# Nanobody replacements against Bacillus subtilis YkoM

The target was YkoM, an uncharacterized HTH-type transcriptional regulator from Bacillus subtilis.

Target sequence: MMRLSFNEEEVERAMNLYRVFARAFKSVSEHSIRDSKEHGFNPTEFAVLELLYTRGPQKLQQIGSRLLLVSGNVTYVIDKLERNGFLVREQDPKDKRSVYAHLTDKGNEYLDKIYPIHALRIARAFSGLSPDEQDQLIVLLKKAGIHSQHLLFR

Starting nanobody (VHH), numbered sequentially along the chain: QLQLVESGGGLVQAGGSLRLSCTASGRLGSSGWFRQGPGKEREFVASINIFSGRTYYADSVKGRFTISRDNAKNTLYLQMNSLKSEDTAVYYCAKTLRVIRAALLRNISEYGVWGKGTRVTVSS

Folding the sequences together gives this model.
Amino acid sequence: MMRLSFNEEEVERAMNLYRVFARAFKSVSEHSIRDSKEHGFNPTEFAVLELLYTRGPQKLQQIGSRLLLVSGNVTYVIDKLERNGFLVREQDPKDKRSVYAHLTDKGNEYLDKIYPIHALRIARAFSGLSPDEQDQLIVLLKKAGIHSQHLLFR
Amino acid sequence: QLQLVESGGGLVQAGGSLRLSCTASGRLGSSGWFRQGPGKEREFVASINIFSGRTYYADSVKGRFTISRDNAKNTLYLQMNSLKSEDTAVYYCAKTLRVIRAALLRNISEYGVWGKGTRVTVSS
């Protein structure tokens, strides 16, 4: 049975946490956005490339869901990246309705060059926290995120 | 300080197989295997890129050796098949000092955290 009420202090704490979380996310995200632009990509393009680079081939529907993107935007970005030679789409030989995207050699080689630079910039953005503080934050954000997601599907 | 401990070395006959393990006290990152044969300089064997998971091999071991890792266990592996007498060496696990480009993962000077090594002897 879900909790139906909160006292004023509990609500005030949650709202403050939300505001701080939102501001922190926006600030850190700006580093990713600026780095992506320096390498010739908008944030959505870079997110697709990053996913394929770090996780390997993905079904098109998984790209949208993993990146929390609307379907129209995903298709446009994938078409553009394919036209520019960074990825290709291939039909699953075992399921002809399933289409996978994966990086080309050009895409892999380009990300091999720029991704370490990107990763270092993100690390600098979090360098106000010690390694222990970063580990603690990861645990807390996972816990909060999993619970919040559960509430959306009940 | 991060510590690396190799295990799995031993005596094996030519044509045989051996699996080396390297357990880290913390996160491994980009890492690899090096070896030093009798009277030789320490040389690159294999490495794995932290970001892409792509693997790189010395020409002398391609097709025979496979590097892999288990991030949950902070463990790096080297599966060595079709062993030759030339593979006789002390094998070292190593981790890069900083985030580097994939092209540099073969370069011994980029590695700064080393295990003490495990001896592999291949007899005929």

All structures and binding outcomes described here were computational predictions rather than measurements.

## 1. N49->F + R101->S + L104->G

With N49->F + R101->S + L104->G, the nanobody was predicted to bind better than the starting design and became the baseline. The start could not be placed reliably on the target, whereas the new design had a defined pose. Binder F49 lightly touched target Y53, D112 and P116, binder S101 grazed the latter two, and binder G104 made no consistent contact. An aromatic ring at 49 may have suited the nearby tyrosine and proline, but this round did not separate the three replacements.

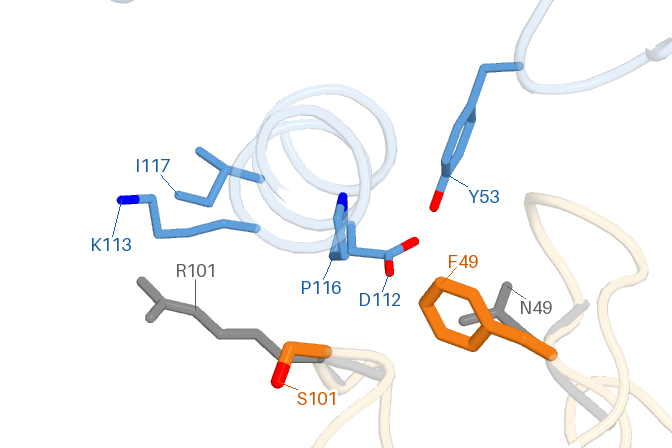
R101->S and N49->F near target Y53, D112, K113, P116 and I117, with old side chains gray, new ones orange and target residues blue. These views use one predicted model apiece and draw its polar contacts as dashes; only those that persist from model to model count as bonds in the text.

## 2. Y56->N + S101->I + A102->Y

Computed binding went down with Y56->N + S101->I + A102->Y. Binder position 56 lost its light contact with target D112, I101 added a marginal one with target K113, and Y102 rested against D112 as alanine had. Salt bridges appeared from binder R27 to target D135 and from binder R54 to D112, but did not offset whichever replacements caused the decline.

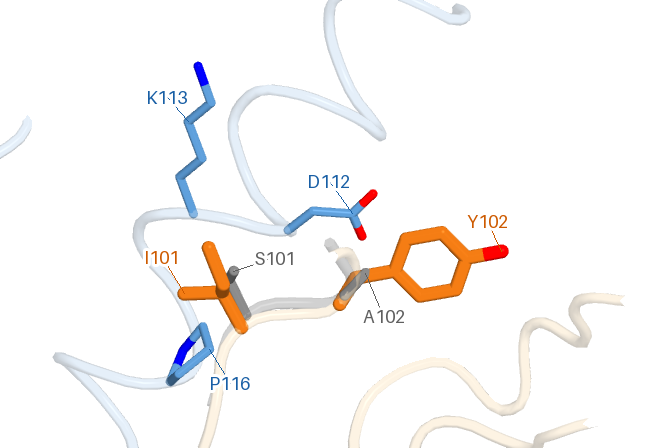
S101->I and A102->Y beside target D112, K113 and P116.

## 3. V99->W

The V99->W variant scored far below the baseline. Binder V99 had nestled against target P116 and L120, two nonpolar residues in a helical region, and with tryptophan no reliable pose remained. The indole ring was probably too large for a site that accommodated valine.

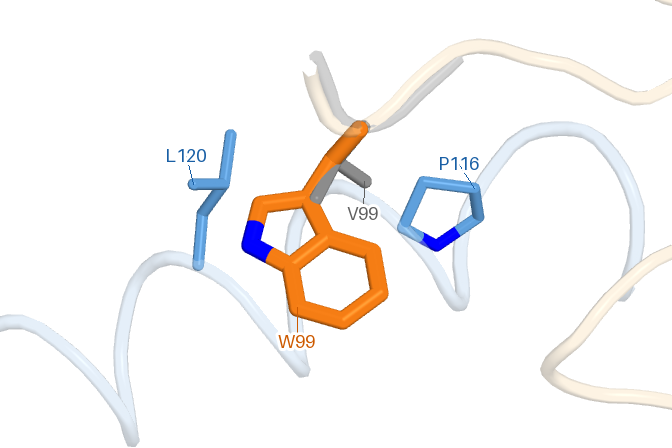
V99->W with target P116 and L120.

## 4. I100->V + S101->N + N107->D

The combination I100->V + S101->N + N107->D ranked lower than the baseline. Before and after, binder position 100 only brushed target P116, position 101 brushed target D112 and P116, and position 107 had no regular partner. These unchanged contacts did not explain the decline.

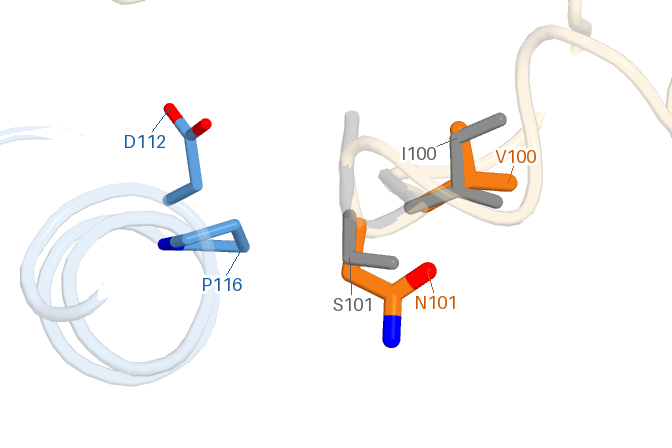
S101->N and I100->V near target D112 and P116.

## 5. T96->V + S101->N + E110->S

Together, T96->V + S101->N + E110->S were predicted to diminish binding. Binder positions 96 and 110 had no lasting target contact in either form, and N101 kept serine's faint contacts with target D112 and P116. Binder R27 gained a salt bridge to target D135 and binder F49 settled against P116, so the contacts offered no clear cause. S101->N was shared with round 4, but was never tested alone.

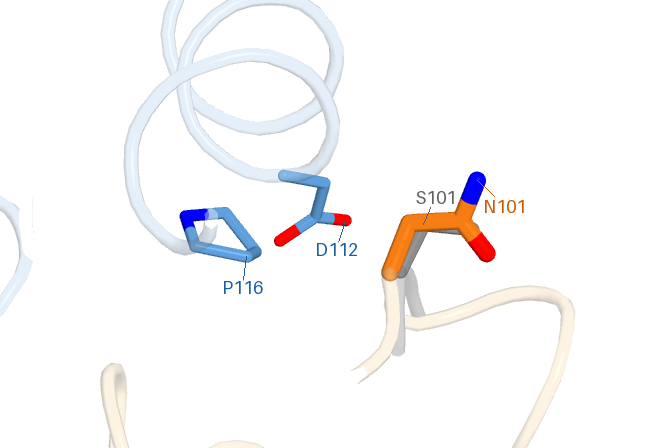
S101->N beside target D112 and P116.

## 6. S52->I

Computed binding fell sharply with S52->I. Binder S52 had lain against target Y53, and the isoleucine variant could not be positioned with confidence. This close approach to the ring may have required a small side chain, although the loss of serine's polarity could also have mattered.

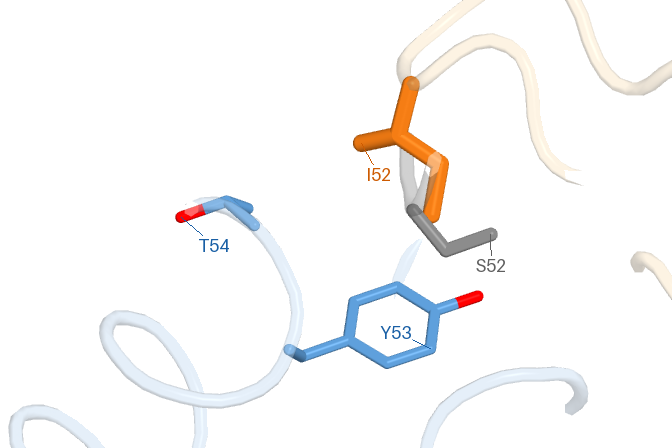
S52->I with target Y53 and T54.

## 7. I100->V

On its own, I100->V ranked about level with the baseline and was not carried forward. Both binder side chains only skimmed target P116, consistent with one methyl group mattering little there. The salt bridge between binder R27 and target D135 appeared again without evident benefit. The result suggested that the decline in round 4 involved its other replacements.

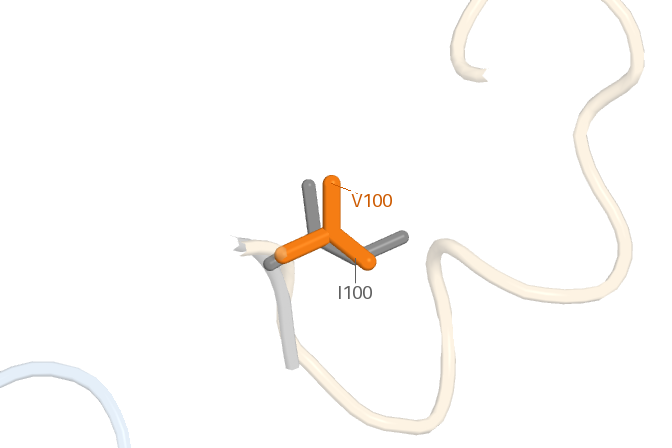
I100->V, with no target residue close enough to be drawn.

## 8. F51->Y

The F51->Y design scored slightly below the baseline. Either ring at binder position 51 lay against target Y53, Y115, P116 and A119. Binder F49 gained packing against P116, while binder V99 lost its contact with target L120. The added hydroxyl may have been less suited to this largely nonpolar patch, shifting the neighbouring packing a little.

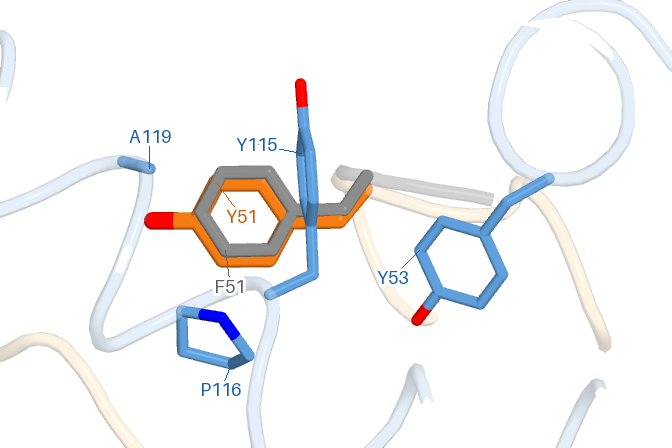
F51->Y among target Y53, Y115, P116 and A119.

## 9. A102->N

With A102->N, the nanobody was predicted to bind worse. Binder N102 retained alanine's packing against target D112 and added a hydrogen bond to it, while binder R54 formed a salt bridge with the same aspartate. Polar groups must shed water to pair at an interface, and the new bonds may not have repaid that cost.

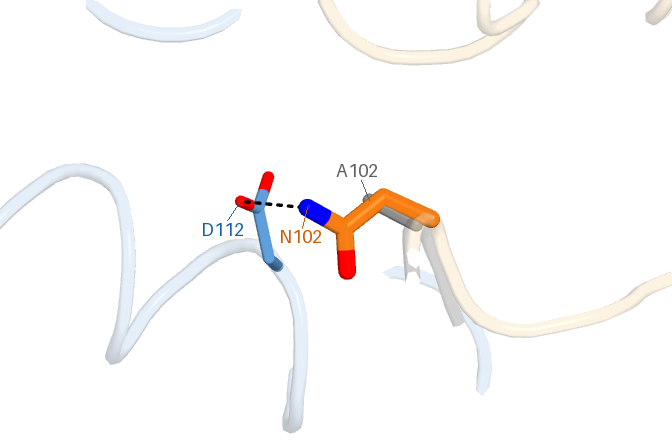
A102->N beside target D112.

## 10. F49->Y + S52->W + V99->F

The design carrying F49->Y + S52->W + V99->F ranked far lower than the baseline. It had no dependable pose, where previously binder S52 had met target Y53, binder V99 had met target P116 and L120, and binder F49 had made light contacts nearby. Crowding at 52 and 99 was plausible given rounds 3 and 6, but the individual effects were not resolved.

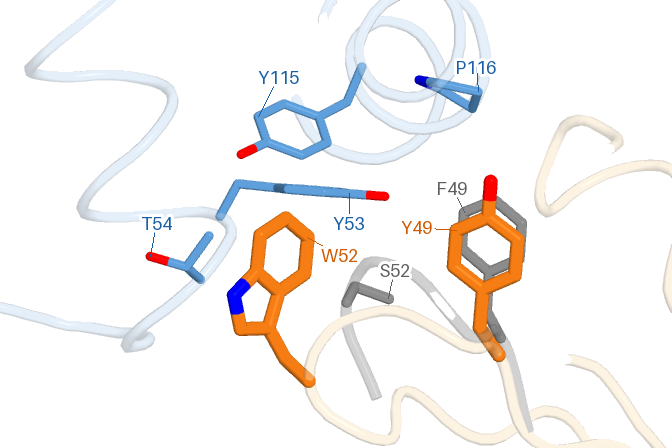
S52->W and F49->Y near target Y53, T54, Y115 and P116, with the old binder laid onto the new pose.

## 11. A102->P

A102->P was predicted to boost binding, and this design became the baseline. Binder P102 sat against target D112 as alanine had, and binder F51 lost its packing against target P116, so added contacts did not account for the gain. Proline restricts backbone motion and may have held the loop in a shape suited to the target.

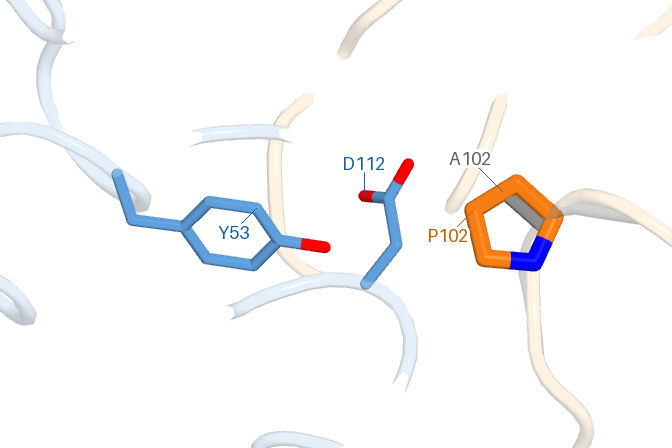
A102->P with target Y53 and D112.

## 12. F49->N

The reversion F49->N scored below the new baseline. Binder F49, which by now packed against target Y53, gave way to an asparagine that hardly reached that ring. Target D112 gained a salt bridge from binder R54 and a hydrogen bond from binder Y56, but these did not compensate. This single replacement supported a preference for an aromatic side chain at 49.

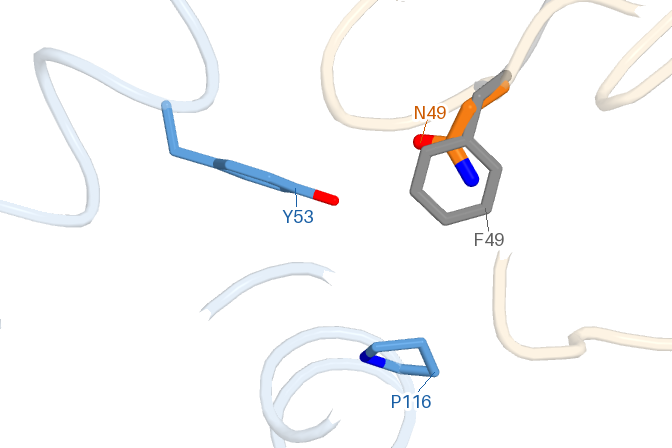
F49->N near target Y53 and P116.

## 13. V99->W

Repeated on the baseline containing P102, V99->W again sent computed binding far down. Valine's packing against target P116 and L120 was replaced by an uncertain placement of the whole nanobody. The proline had evidently not made tryptophan any easier to accommodate.

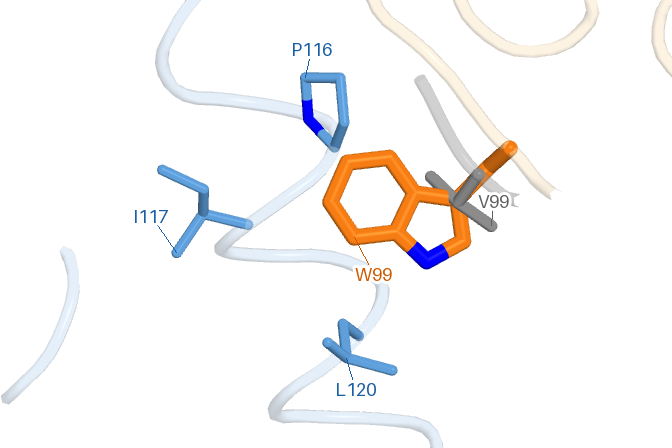
V99->W beside target P116, I117 and L120.

## 14. V99->I

V99->I left predicted binding essentially unchanged, and valine was retained. Binder I99 covered the same target residues, P116 and L120, and binder R54 gained a salt bridge to target D112. The site appeared to tolerate one more carbon on a branched aliphatic side chain without rewarding it.

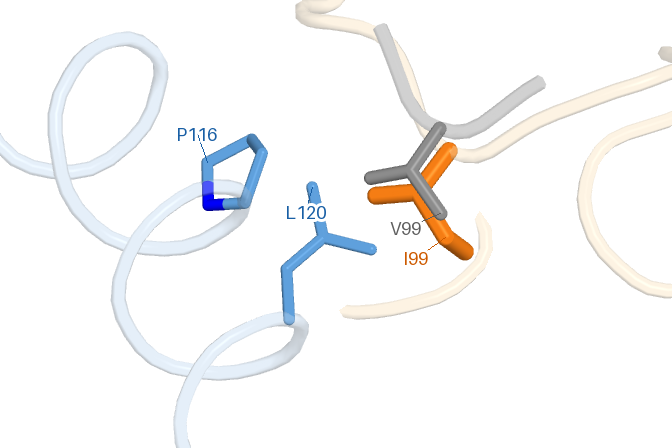
V99->I with target P116 and L120.

## 15. P102->R

The P102->R variant ranked lower than the baseline. Binder R102 kept the packing against target D112 and added a salt bridge to it. Elsewhere, binder F51 gained packing against target Y53 and P116, while binder R54 lost its packing against target N108. As in round 9, a polar partner for D112 did not help, perhaps because a compact, less flexible residue suited this position more than a complementary charge did.

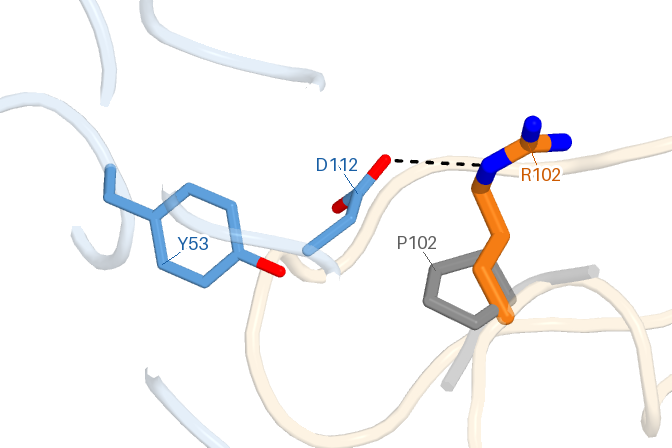
P102->R near target Y53 and D112.

## 16. V99->H

Computed binding went down after V99->H. Binder H99 still lay against target P116 and L120 and added a hydrogen bond to the P116 backbone. Binder Y56 also bonded to target D112, and binder S101 packed against P116. Unlike tryptophan, histidine preserved a pose, but its flat polar ring probably matched the nonpolar surface less well than valine or isoleucine.

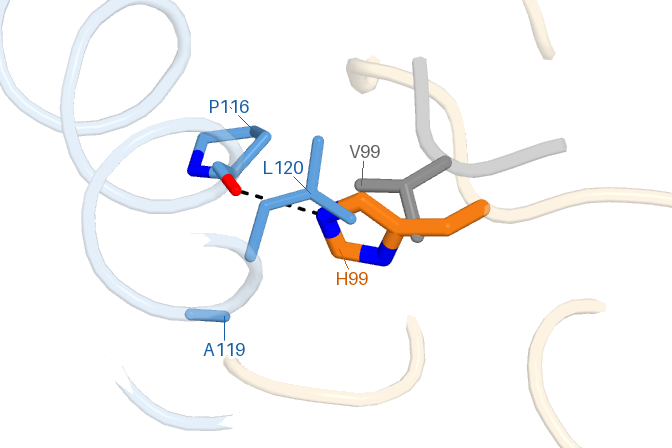
V99->H with target P116, A119 and L120.

## 17. F49->N + T96->I + S101->Y

F49->N + T96->I + S101->Y probably ranked lower, and the baseline was kept. Binder position 49 exchanged packing against target Y53 for hydrogen bonds to target Y53 and D112. Binder Y101 leaned on target P116, which serine had only grazed, and position 96 still had no consistent contact.

Elsewhere, binder F51 gained packing against P116, binder R54 a salt bridge to target D105, and binder Y56 a hydrogen bond to D112, while binder P102 lost its packing against D112. A cost from removing the ring at 49 would have agreed with round 12, but was not isolated here.

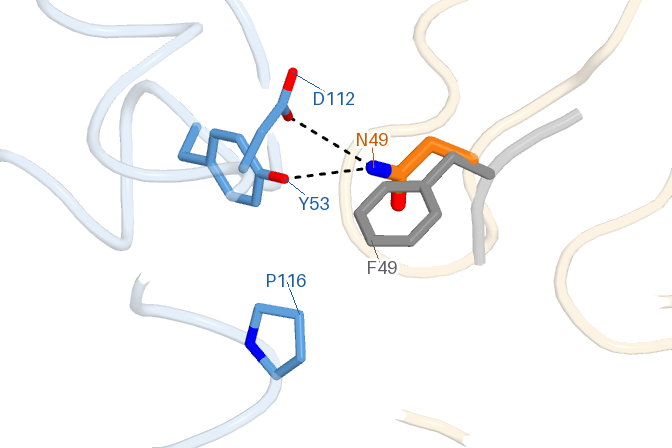
F49->N beside target Y53, D112 and P116.

## 18. F49->S + R98->Y + P102->A

With F49->S + R98->Y + P102->A, the nanobody was predicted to bind far worse. No credible pose remained. In the baseline, binder F49 and P102 had rested against target Y53 and D112 respectively, while binder R98 had no persistent contact. Losing both the ring and the proline may have compounded two unfavourable changes, though an indirect role for R98 could not be excluded.

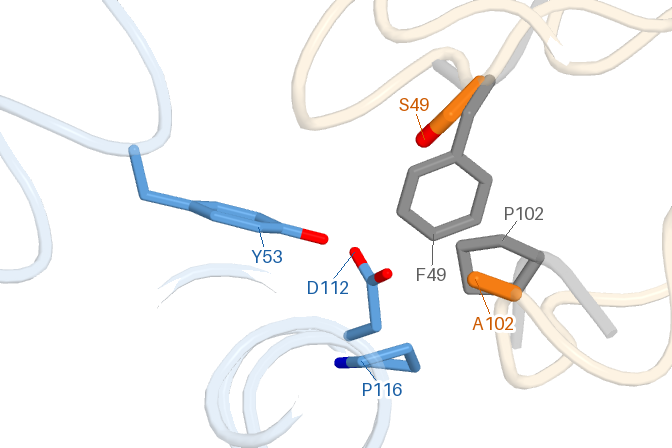
P102->A and F49->S near target Y53, D112 and P116.

## 19. F49->Y

F49->Y scored above the baseline and was kept. Binder Y49 made only light contact with target Y53 and P116, whereas phenylalanine had packed against Y53, so the contacts did not explain the gain. Tyrosine preserved the ring, and its hydroxyl may have suited a partly exposed position. The same replacement had been present in round 10, suggesting that the large drop there involved the changes at 52 and 99.

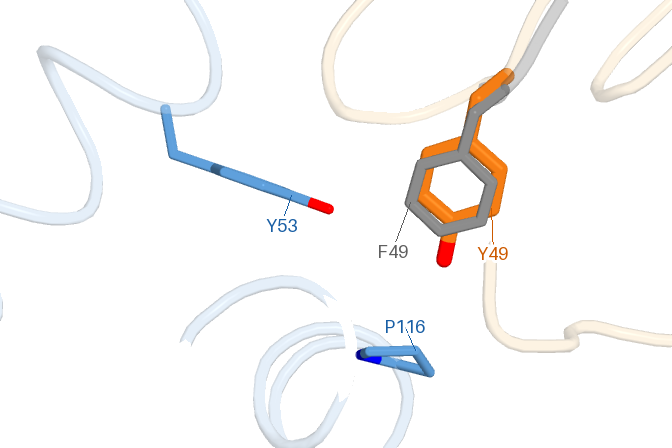
F49->Y with target Y53 and P116.

## Final design and target preferences

The design from round 19 was the best overall and ranked far higher than the start. It carried N49->Y + R101->S + A102->P + L104->G.

Final sequence: QLQLVESGGGLVQAGGSLRLSCTASGRLGSSGWFRQGPGKEREFVASIYIFSGRTYYADSVKGRFTISRDNAKNTLYLQMNSLKSEDTAVYYCAKTLRVISPAGLRNISEYGVWGKGTRVTVSS

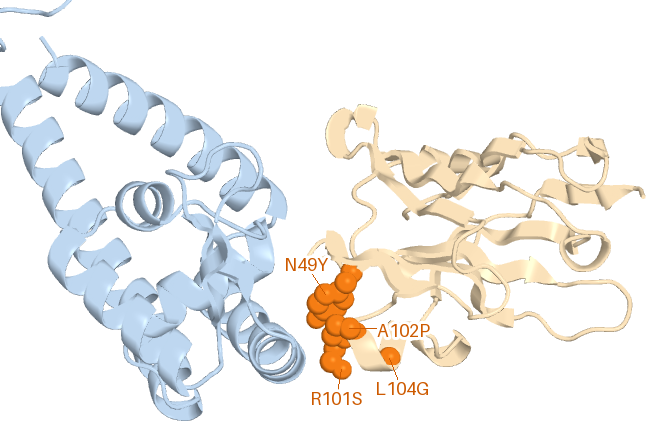
The final complex, with the target pale blue, the binder pale orange and side chains that differ from the start as orange spheres.

The final interface was predicted with moderate confidence and lay on helical parts of the target. Binder F51 packed against target Y115 and A119, binder V99 against target P116 and L120, binder S52 against target Y53, and binder P102 against target D112. Binder R54 lay against target N108 and hydrogen-bonded to it, and binder R27 formed a salt bridge with target D135. Neither arginine was replaced, so their contributions remained untested.

The predictions favoured a binder with closely fitted, mostly nonpolar contacts: valine or isoleucine at 99, proline at 102, a small serine at 52, and phenylalanine narrowly over tyrosine at 51. At 49 they favoured an aromatic ring, with tyrosine ranked highest despite its light contacts. They disfavoured bulky replacements at 52 and large aromatic rings at 99 most strongly, and also histidine at 99 and asparagine at 49. Asparagine or arginine at 102 diminished computed binding even while bonding to target D112, so the predictions gave little reason to trade a compact fit for an extra hydrogen bond or salt bridge.